A nanobody against a GST N-terminal domain-containing protein

An arginine on a loop of the target, a GST N-terminal domain-containing protein, met two loops of the starting nanobody at once, one through a salt bridge and the other through a backbone hydrogen bond.

Target sequence: MAIEYVTGKNKGRVVLYALSTCGWCNKTKELLREMGIEFSYIYVDLLDGQGREDVISAMEKWNPRGSFPTLVINDKHCIVGFHEDEIREALGK

Starting nanobody (VHH): QLQLVESGGGLVQAGGSMRLSCAASRNIEFFITGWHRQAPGKQRELVAKIDLGDTYYADSVKGRFTISRDNTKNTVYLQMNSLKVEDTAVYYCAAALLTDDEPYWGQGTQVTVSS

The predicted pose of the binder on its target:
């Protein structure tokens, strides 16, 4: 499925924009799972039509280049790319 | 632009059931969608919402209300069971695109629960 919800510790609203074939996206997803974080992820490459346009529009407000992965936390903080230390600082402890 | 139209409200006896519908003017799959209510003299409160497959319910309605969405019909539902007089309120449908802070609102539908 293009959208997946992952149960875990509630550290706020966590949304991961990804491609299904992207290695760095998979690394980000697995880090969040390892940390036990509640989050949602969206495989943008599996979307089409208006759904894809809506998701791209939402993501581009945070990352105008539209690159992956893009991780948005609490609708305030955006991490572009796989940055383990930054992710742990934002969602750890 | 997104327009939301609620329906299904009305008068129901306590203990009864009612289903509210919210028809959206376009695809809402990637909108945070939900229901709020406002009782006379009270502030509007969140009742239930769907956020990318995650669901939330206010404590006062857990176990009695169920939110669902049919993306093929662009419609959000609120199934309300075991209704109580204190559930009497105007129920509003709300939808916001993932990162947008300002939701679209419907006009509301009155739900009145009589004893």
């Amino acid at each position: 499925m293009a959208i997946e919800y992952v149960t875990g510790k509630n550290k706020g609203r966590v949304v991961l924009y990804a491609l299904s074939t992207c290695g760095w996206c998979n690394k980000t997803k697995e880090l969040l799972r390892e940390m036990g974080i509640e989050f949602s992820y969206i495989y943008v490459d599996l979307l089409d039509g208006q759904g894809r346009e809506d998701v791209i529009s939402a993501m581009e407000k945070w990352n105008p280049r539209g690159s992956f992965p893009t991780l948005v936390i609490n609708d305030k903080h955006c991490i572009v790319g796989f940055h383990e230390d930054e992710i742990r600082e934002a969602l750890g402890k | 632009q997104l327009q939301l139209v609620e329906s299904g409200g009305g008068l129901v006896q306590a203990g009864g059931s009612m289903r509210l519908s919210c028809a959206a003017s376009r695809n809402i799959e990637f909108f945070i969608t939900g229901w709020h209510r406002q009782a006379p003299g009270k502030q509007r409160e969140l009742v239930a919402k769907i956020d990318l497959g995650d669901t939330y319910y206010a404590d006062s309605v857990k176990g009695r209300f169920t939110i669902s969405r049919d993306n093929t019909k662009n419609t959000v539902y609120l199934q309300m069971n075991s209704l109580k007089v204190e559930d009497t309120a105007v129920y509003y449908c709300a939808a916001a695109l993932l990162t947008d802070d300002e939701p679209y609102w419907g006009q509301g539908t009155q739900v009145t629960v009589s004893s």

That arginine, Arg13, belonged to a site that also included strand residues such as Ile3, Val15 and Tyr17 and a helical stretch from Gln50 to Trp62. Residues are numbered sequentially along each chain, not by an antibody scheme. All structures were computed, and the effect of each mutation was inferred from the predicted interface rather than measured. Each candidate was built on and compared with the best design so far, called the template.

1. Asp51Gln, in the binder's CDR2, greatly reduced predicted binding. The aspartate had rested against target Arg13 and formed a salt bridge with it, whereas the glutamine variant could not be placed reliably. A longer, neutral amide presumably could not stand in for the charge pair.

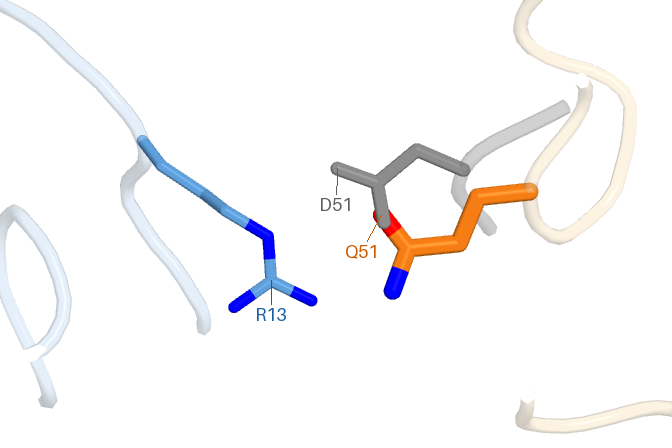
Asp51Gln laid onto the template's pose beside target Arg13, with the old side chain gray, the new one orange and the target blue. Here and below, any dashes link polar atoms that lie close in one sampled model; only those that persist from model to model count as bonds in the text.

2. Leu52Thr, at the next position in CDR2, was also expected to hurt badly. Leucine had lain against the target's strand residues Ile3, Val15 and Ser40, and with threonine no dependable complex emerged. The shorter, more polar side chain probably covered too little of this largely nonpolar patch.

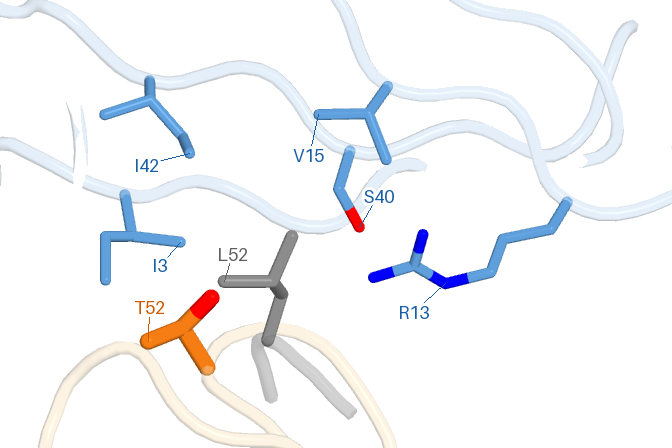
Leu52Thr superimposed on the template's pose, with target Ile3, Val15, Ser40 and Ile42.

3. With Phe31Ile in CDR1, predicted binding was reduced. The phenylalanine had only grazed target Asp54, yet its replacement left the binding geometry uncertain. So slight a contact did not explain the loss, although the ring may have supported the binder's own loops.

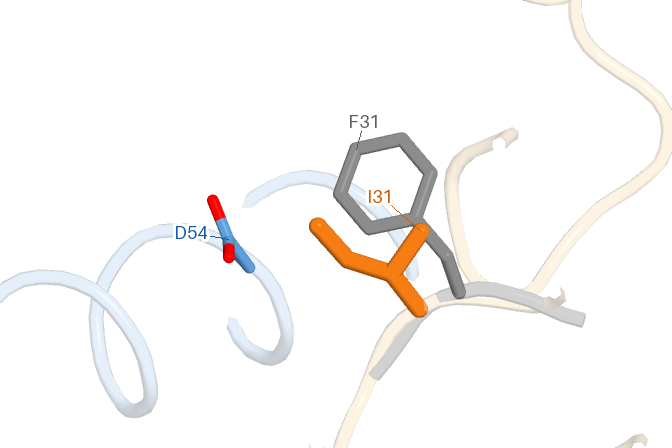
The binder's Phe31Ile mutation beside target Asp54.

4. Leu98Tyr, in CDR3, lowered predicted binding. Leucine had packed against target Tyr17 and Ala58 and made a backbone hydrogen bond to Arg13. The candidate had no trustworthy pose, so a poor fit of the large, hydroxyl-bearing ring was only a possible cause.

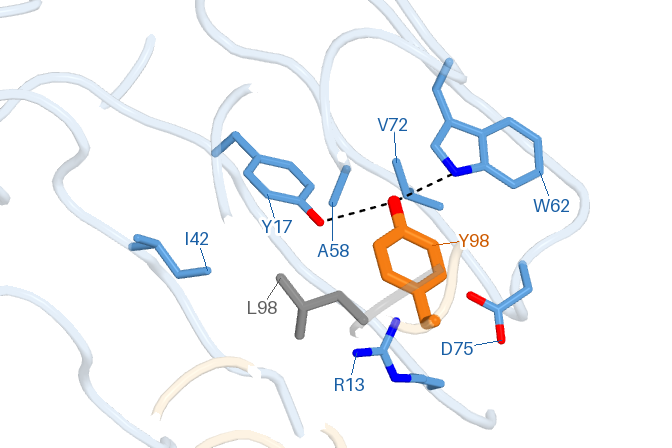
Leu98Tyr among target residues including Arg13, Tyr17, Ala58 and Trp62.

5. Arg26Leu in CDR1 brought a large fall in predicted binding. Arginine had lain along target Gln50 and formed a salt bridge with target Asp54, both helical residues. Leucine could offer nonpolar contact but no charge, a likely reason why the candidate found no convincing placement. The starting design remained the template.

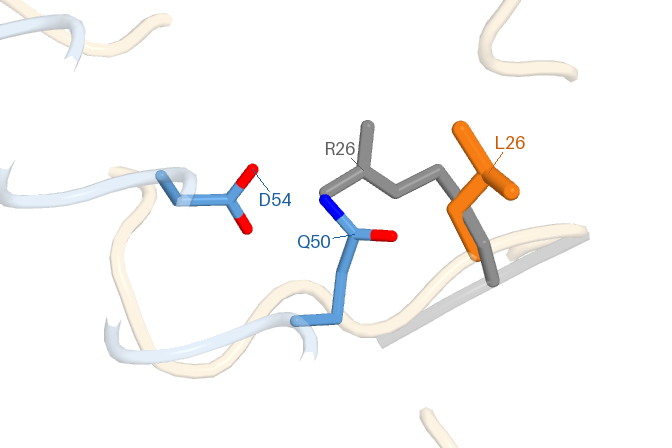
Arg26Leu laid onto the template's pose near target Gln50 and Asp54.

6. Asp54Arg, in the binder's CDR2, improved predicted binding. The aspartate had packed against target Tyr5 but sat close to the like charge of target Glu38. Arginine kept the Tyr5 contact, formed a salt bridge with Glu38 and hydrogen bonded to the backbone of target Gly12. Elsewhere, binder Leu52 gained a backbone hydrogen bond to target Ser40, and binder Leu98 reached target Val55. Turning repulsion into attraction was the likeliest source of the gain, and this candidate became the template.

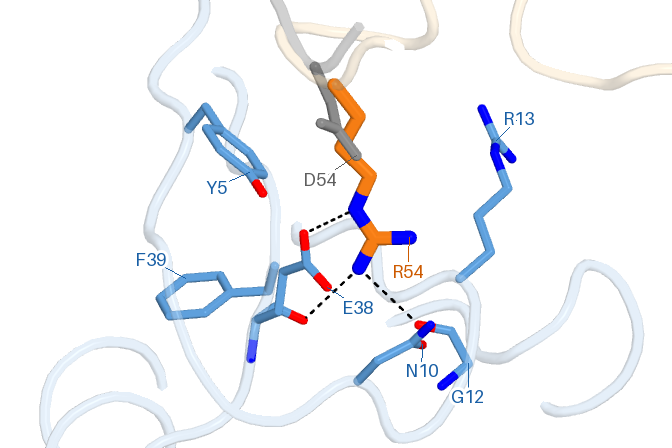
The binder's Asp54Arg mutation with target Tyr5, Gly12, Arg13 and Glu38.

7. Thr99His in CDR3 was expected to help. In the template, threonine had merely brushed target Arg13 and Asp75. Histidine hydrogen bonded to target Tyr17 and Asp75, packed against Ala58, Trp62 and Val72, and made a backbone hydrogen bond to Lys61. A flat ring with polar nitrogens appeared to suit this mixed surface, outweighing binder Leu98's loss of its bond to target Arg13 and its contact with Val55. The mutation was carried forward.

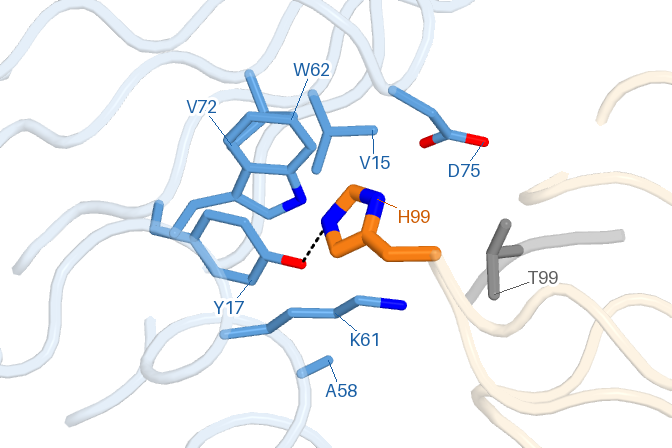
Thr99His amid target Tyr17, Ala58, Lys61, Trp62, Val72 and Asp75.

8. Leu97Tyr, also in CDR3, reduced predicted binding. Like leucine, tyrosine packed against target Asp54 and Ala58, and it added a hydrogen bond to the backbone of that aspartate. Binder His99, however, lost its contacts with target Ala58 and Lys61 while gaining packing on Asp75. The larger ring may have shifted the loop unfavorably, but the contacts gave no clear explanation.

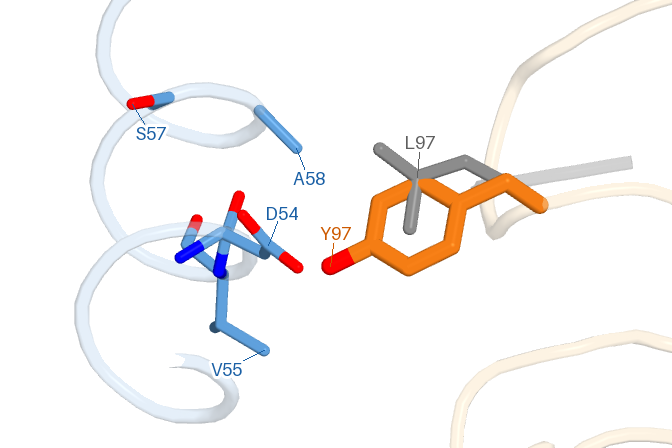
Leu97Tyr alongside target Asp54, Val55, Ser57 and Ala58.

9. After Leu52Lys in CDR2, predicted binding dropped sharply. Leucine had covered target Ile3, Val15 and Ser40, with a backbone hydrogen bond to the serine, and lysine yielded no reliable arrangement. As with threonine, the result suggested that this patch was a poor home for a polar group.

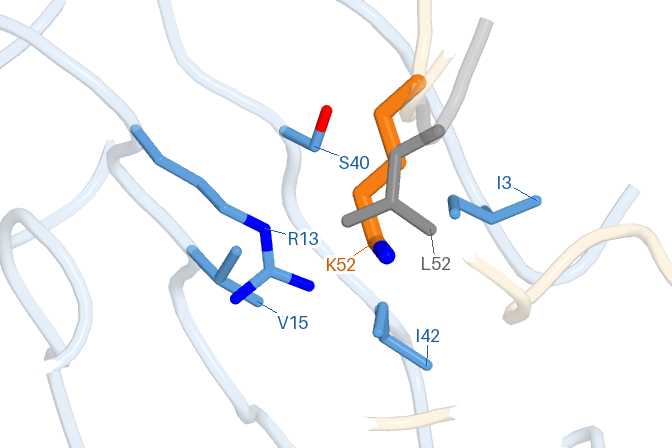
Leu52Lys with target Ile3, Arg13, Val15, Ser40 and Ile42.

10. Leu98Phe in CDR3 left predicted binding essentially unchanged. Leucine made only glancing contacts in this template, whereas phenylalanine packed against target Ala58 and Lys61. Among other shifts, binder Leu97 lost its packing on target Ala58, and binder His99 lost its hydrogen bond to target Tyr17. Gains and losses apparently cancelled, and leucine was retained.

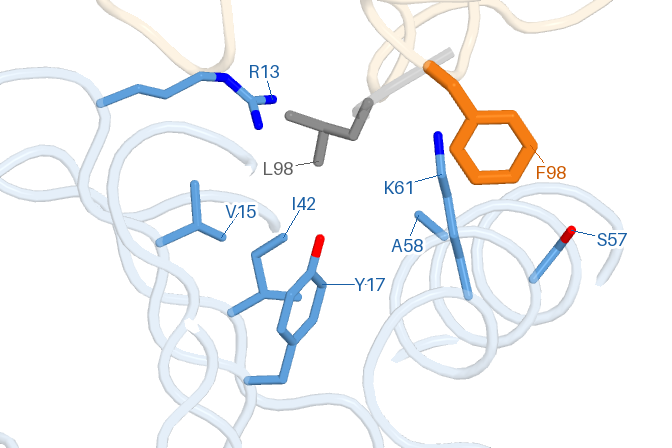
Leu98Phe near target Arg13, Tyr17, Ala58 and Lys61.

11. Arg26Asp, a charge reversal in CDR1, was expected to hurt severely. The salt bridge to target Asp54 disappeared, and the short aspartate scarcely reached target Gln50. Binder His99 also lost contacts with target Ala58 and Lys61. Together with the leucine variant, this pointed to a need for a long, positive side chain at position 26.

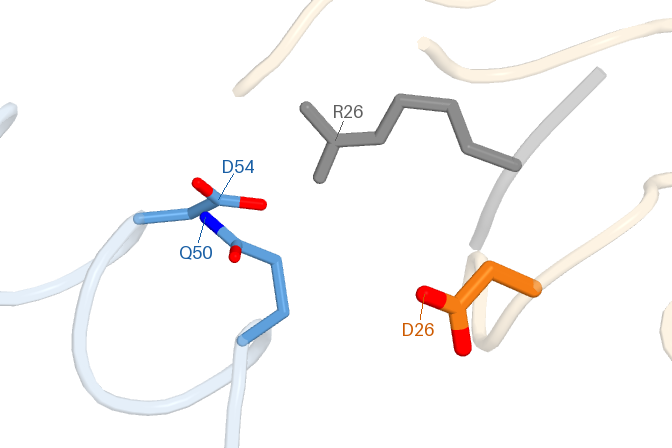
Arg26Asp beside target Gln50 and Asp54.

12. Asp51Asn in CDR2 cut predicted binding by a wide margin. Asparagine has nearly the shape of aspartate but cannot form its salt bridge with target Arg13, and the complex could not be modelled with confidence. Since both amides had fared badly, the negative charge seemed to be what mattered.

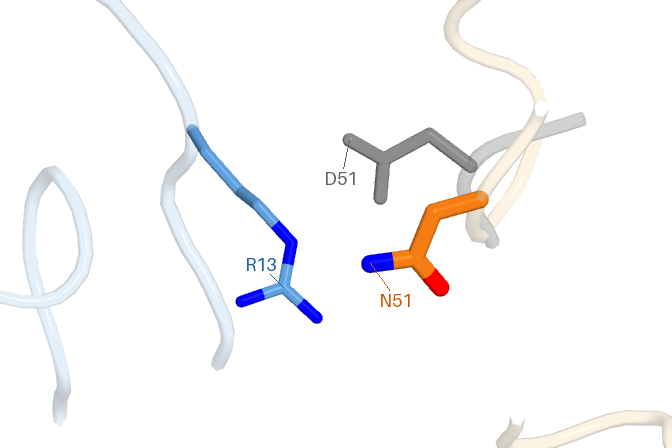
The binder's Asp51Asn mutation next to target Arg13.

13. With Phe30Tyr in CDR1, predicted binding was improved. Phenylalanine had touched target Ile3, Leu47, Gly51 and Val55. Tyrosine kept the last two and both packed against and hydrogen bonded to target Asp54. Binder Glu29 now met target Ile3 and binder Leu98 regained target Val55, although Leu97 and His99 in CDR3 lost their packing on target Ala58. Either the new bond or the repacking could have supplied the gain, and the candidate became the template.

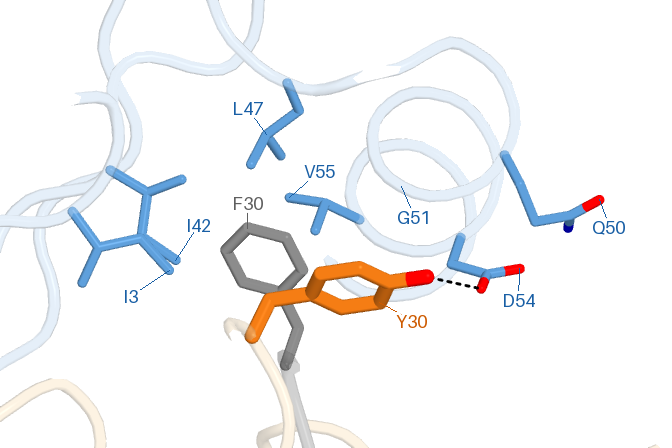
Phe30Tyr among target Ile3, Leu47, Gly51, Asp54 and Val55.

14. Glu29Ile, in CDR1, weakened predicted binding. Glutamate had rested on target Ile3, but isoleucine, although more hydrophobic, found no lasting contact. Hydrogen bonds from binder Tyr30 to target Asp54 and from binder Leu52 to target Ser40 were also lost, suggesting that the mutation altered how the nanobody sat on the site.

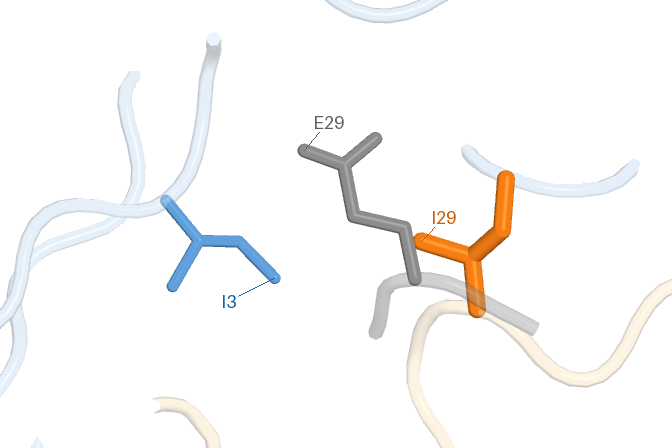
The binder's Glu29Ile mutation with target Ile3.

15. Tyr30Val in CDR1 raised predicted binding. Valine gave up the hydrogen bond to target Asp54 and the contact with Gly51, but packed against target Leu47, Asp54 and Val55. Binder Asn27 came against target Gln50, while binder Glu29 moved from target Ile3 to Leu47, near the like charge of Asp48. The tyrosine's bond was thus dispensable, and a compact side chain may have let the loop settle more closely. Valine was carried forward.

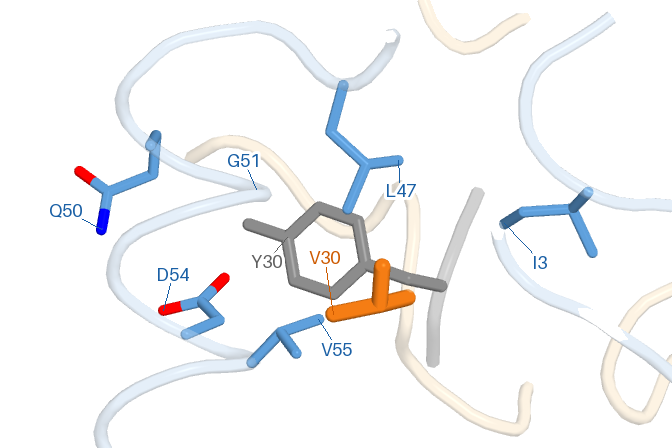
Tyr30Val with target Leu47, Gln50, Gly51, Asp54 and Val55.

16. Gly53Ile, in CDR2, strongly reduced predicted binding. Glycine had lain at the edge of contact with target Ile3 and Tyr5, and the isoleucine variant had no well-defined binding mode. There may have been no room for a branched side chain, or the loop may have needed a backbone shape that only glycine readily adopts.

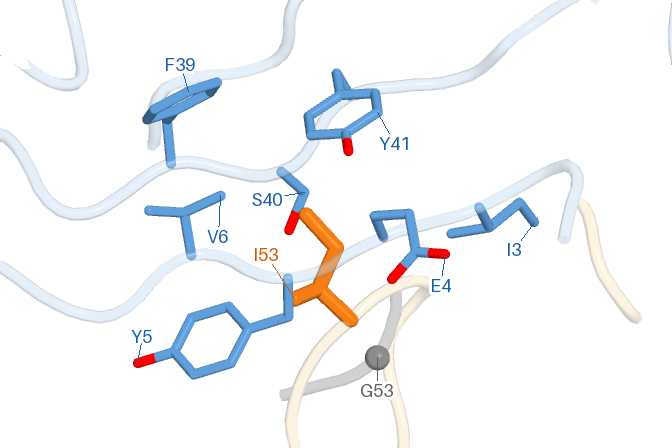
Gly53Ile superimposed on the template's pose, with target Ile3, Glu4, Tyr5 and Ser40.

17. Arg54Lys, in the binder's CDR2, made no appreciable difference to predicted binding. Lysine reproduced the packing on target Tyr5 and Glu38 and the salt bridge with Glu38. Either long, positive side chain appeared to serve, and the template kept arginine.

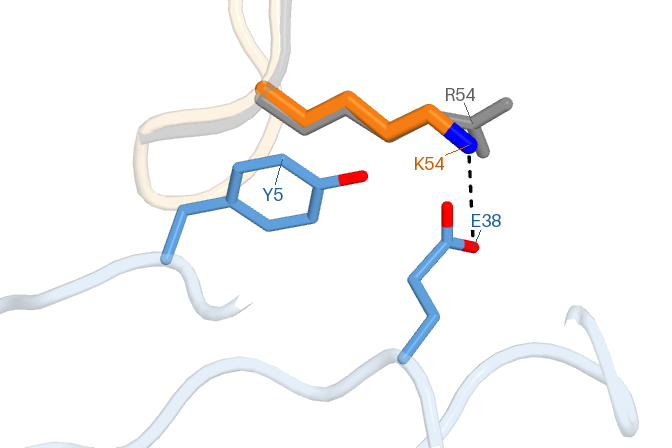
Arg54Lys beside target Tyr5 and Glu38.

18. Leu52Trp in CDR2 was expected to hurt greatly. In this template, leucine packed against target Ile3, Val15, Ser40 and Ile42 and held its backbone hydrogen bond to Ser40. Tryptophan retained only the Ile3 contact, and CDR1 lost some packing on target Gln50 and Leu47. The indole was probably too bulky, so nonpolar character alone did not seem sufficient.

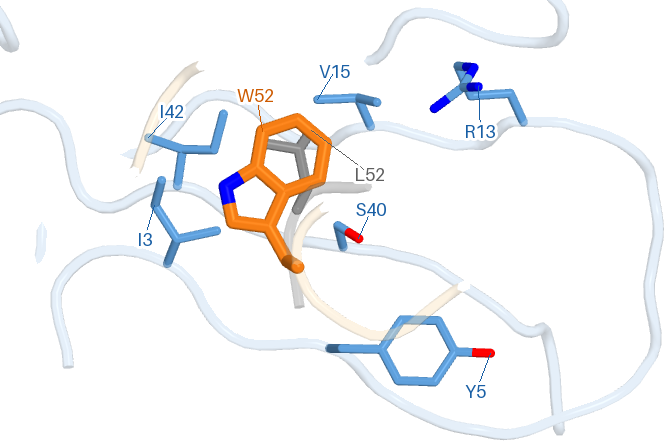
Leu52Trp among target Ile3, Val15, Ser40 and Ile42.

19. Leu98Val in CDR3 reduced predicted binding. Leucine had packed against target Tyr17, Val55 and Ala58 and made a backbone hydrogen bond to Arg13. Valine only skimmed the surface, and binder His99 lost its packing on target Asp75. Being one carbon smaller, valine probably lacked the reach, and the template stood.

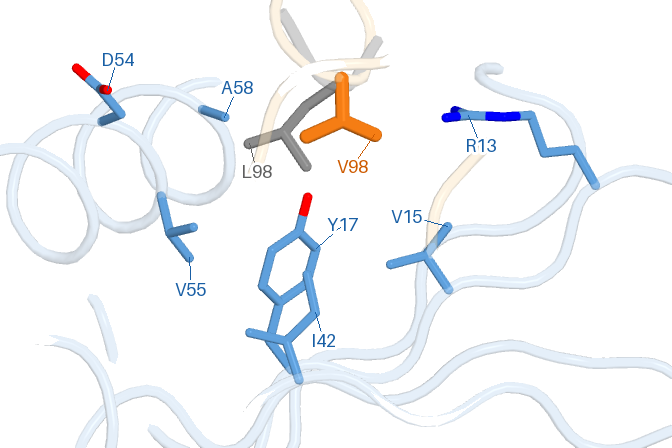
Leu98Val near target Arg13, Tyr17, Val55 and Ala58.

The best design overall was candidate 15, which differed from the start by Phe30Val, Asp54Arg and Thr99His. Its predicted binding was far better than that of the starting nanobody, and its interface was modelled with confidence.

Final sequence: QLQLVESGGGLVQAGGSMRLSCAASRNIEVFITGWHRQAPGKQRELVAKIDLGRTYYADSVKGRFTISRDNTKNTVYLQMNSLKVEDTAVYYCAAALLHDDEPYWGQGTQVTVSS

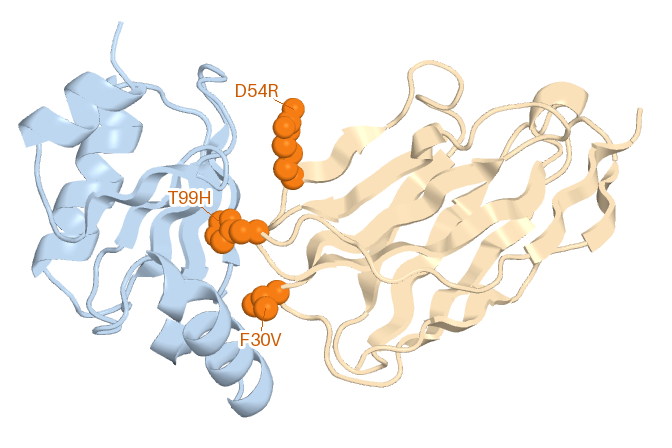
The whole final complex, with the target pale blue, the binder pale orange and the side chains that differ from the start as orange spheres.

The predictions favored a binder that answered three target charges: Arg26 opposite target Asp54, Asp51 opposite target Arg13, and arginine or lysine at binder position 54 opposite target Glu38. They also favored nonpolar side chains of fitting size. Binder Leu52 suited the target's strand patch of Ile3, Val15, Ser40 and Ile42, and Val30, against target Leu47 and Val55, ranked above both aromatic residues tried there. In CDR3 the preference was for leucine at 97, leucine or phenylalanine at 98, and histidine at 99, which in the final model hydrogen bonded to target Arg13, Tyr17 and Asp75 while packing against Val15, Trp62 and Val72.

The changes most strongly disfavored were removal of the charge at binder position 26 or 51, a polar or oversized residue at 52, and isoleucine in place of Gly53. Smaller predicted losses argued against isoleucine in place of binder Glu29 or Phe31, tyrosine at 97 or 98, and valine at 98. In these models, matching charge and side-chain size to the local surface was a better guide than simply adding bulk or hydrogen bonds.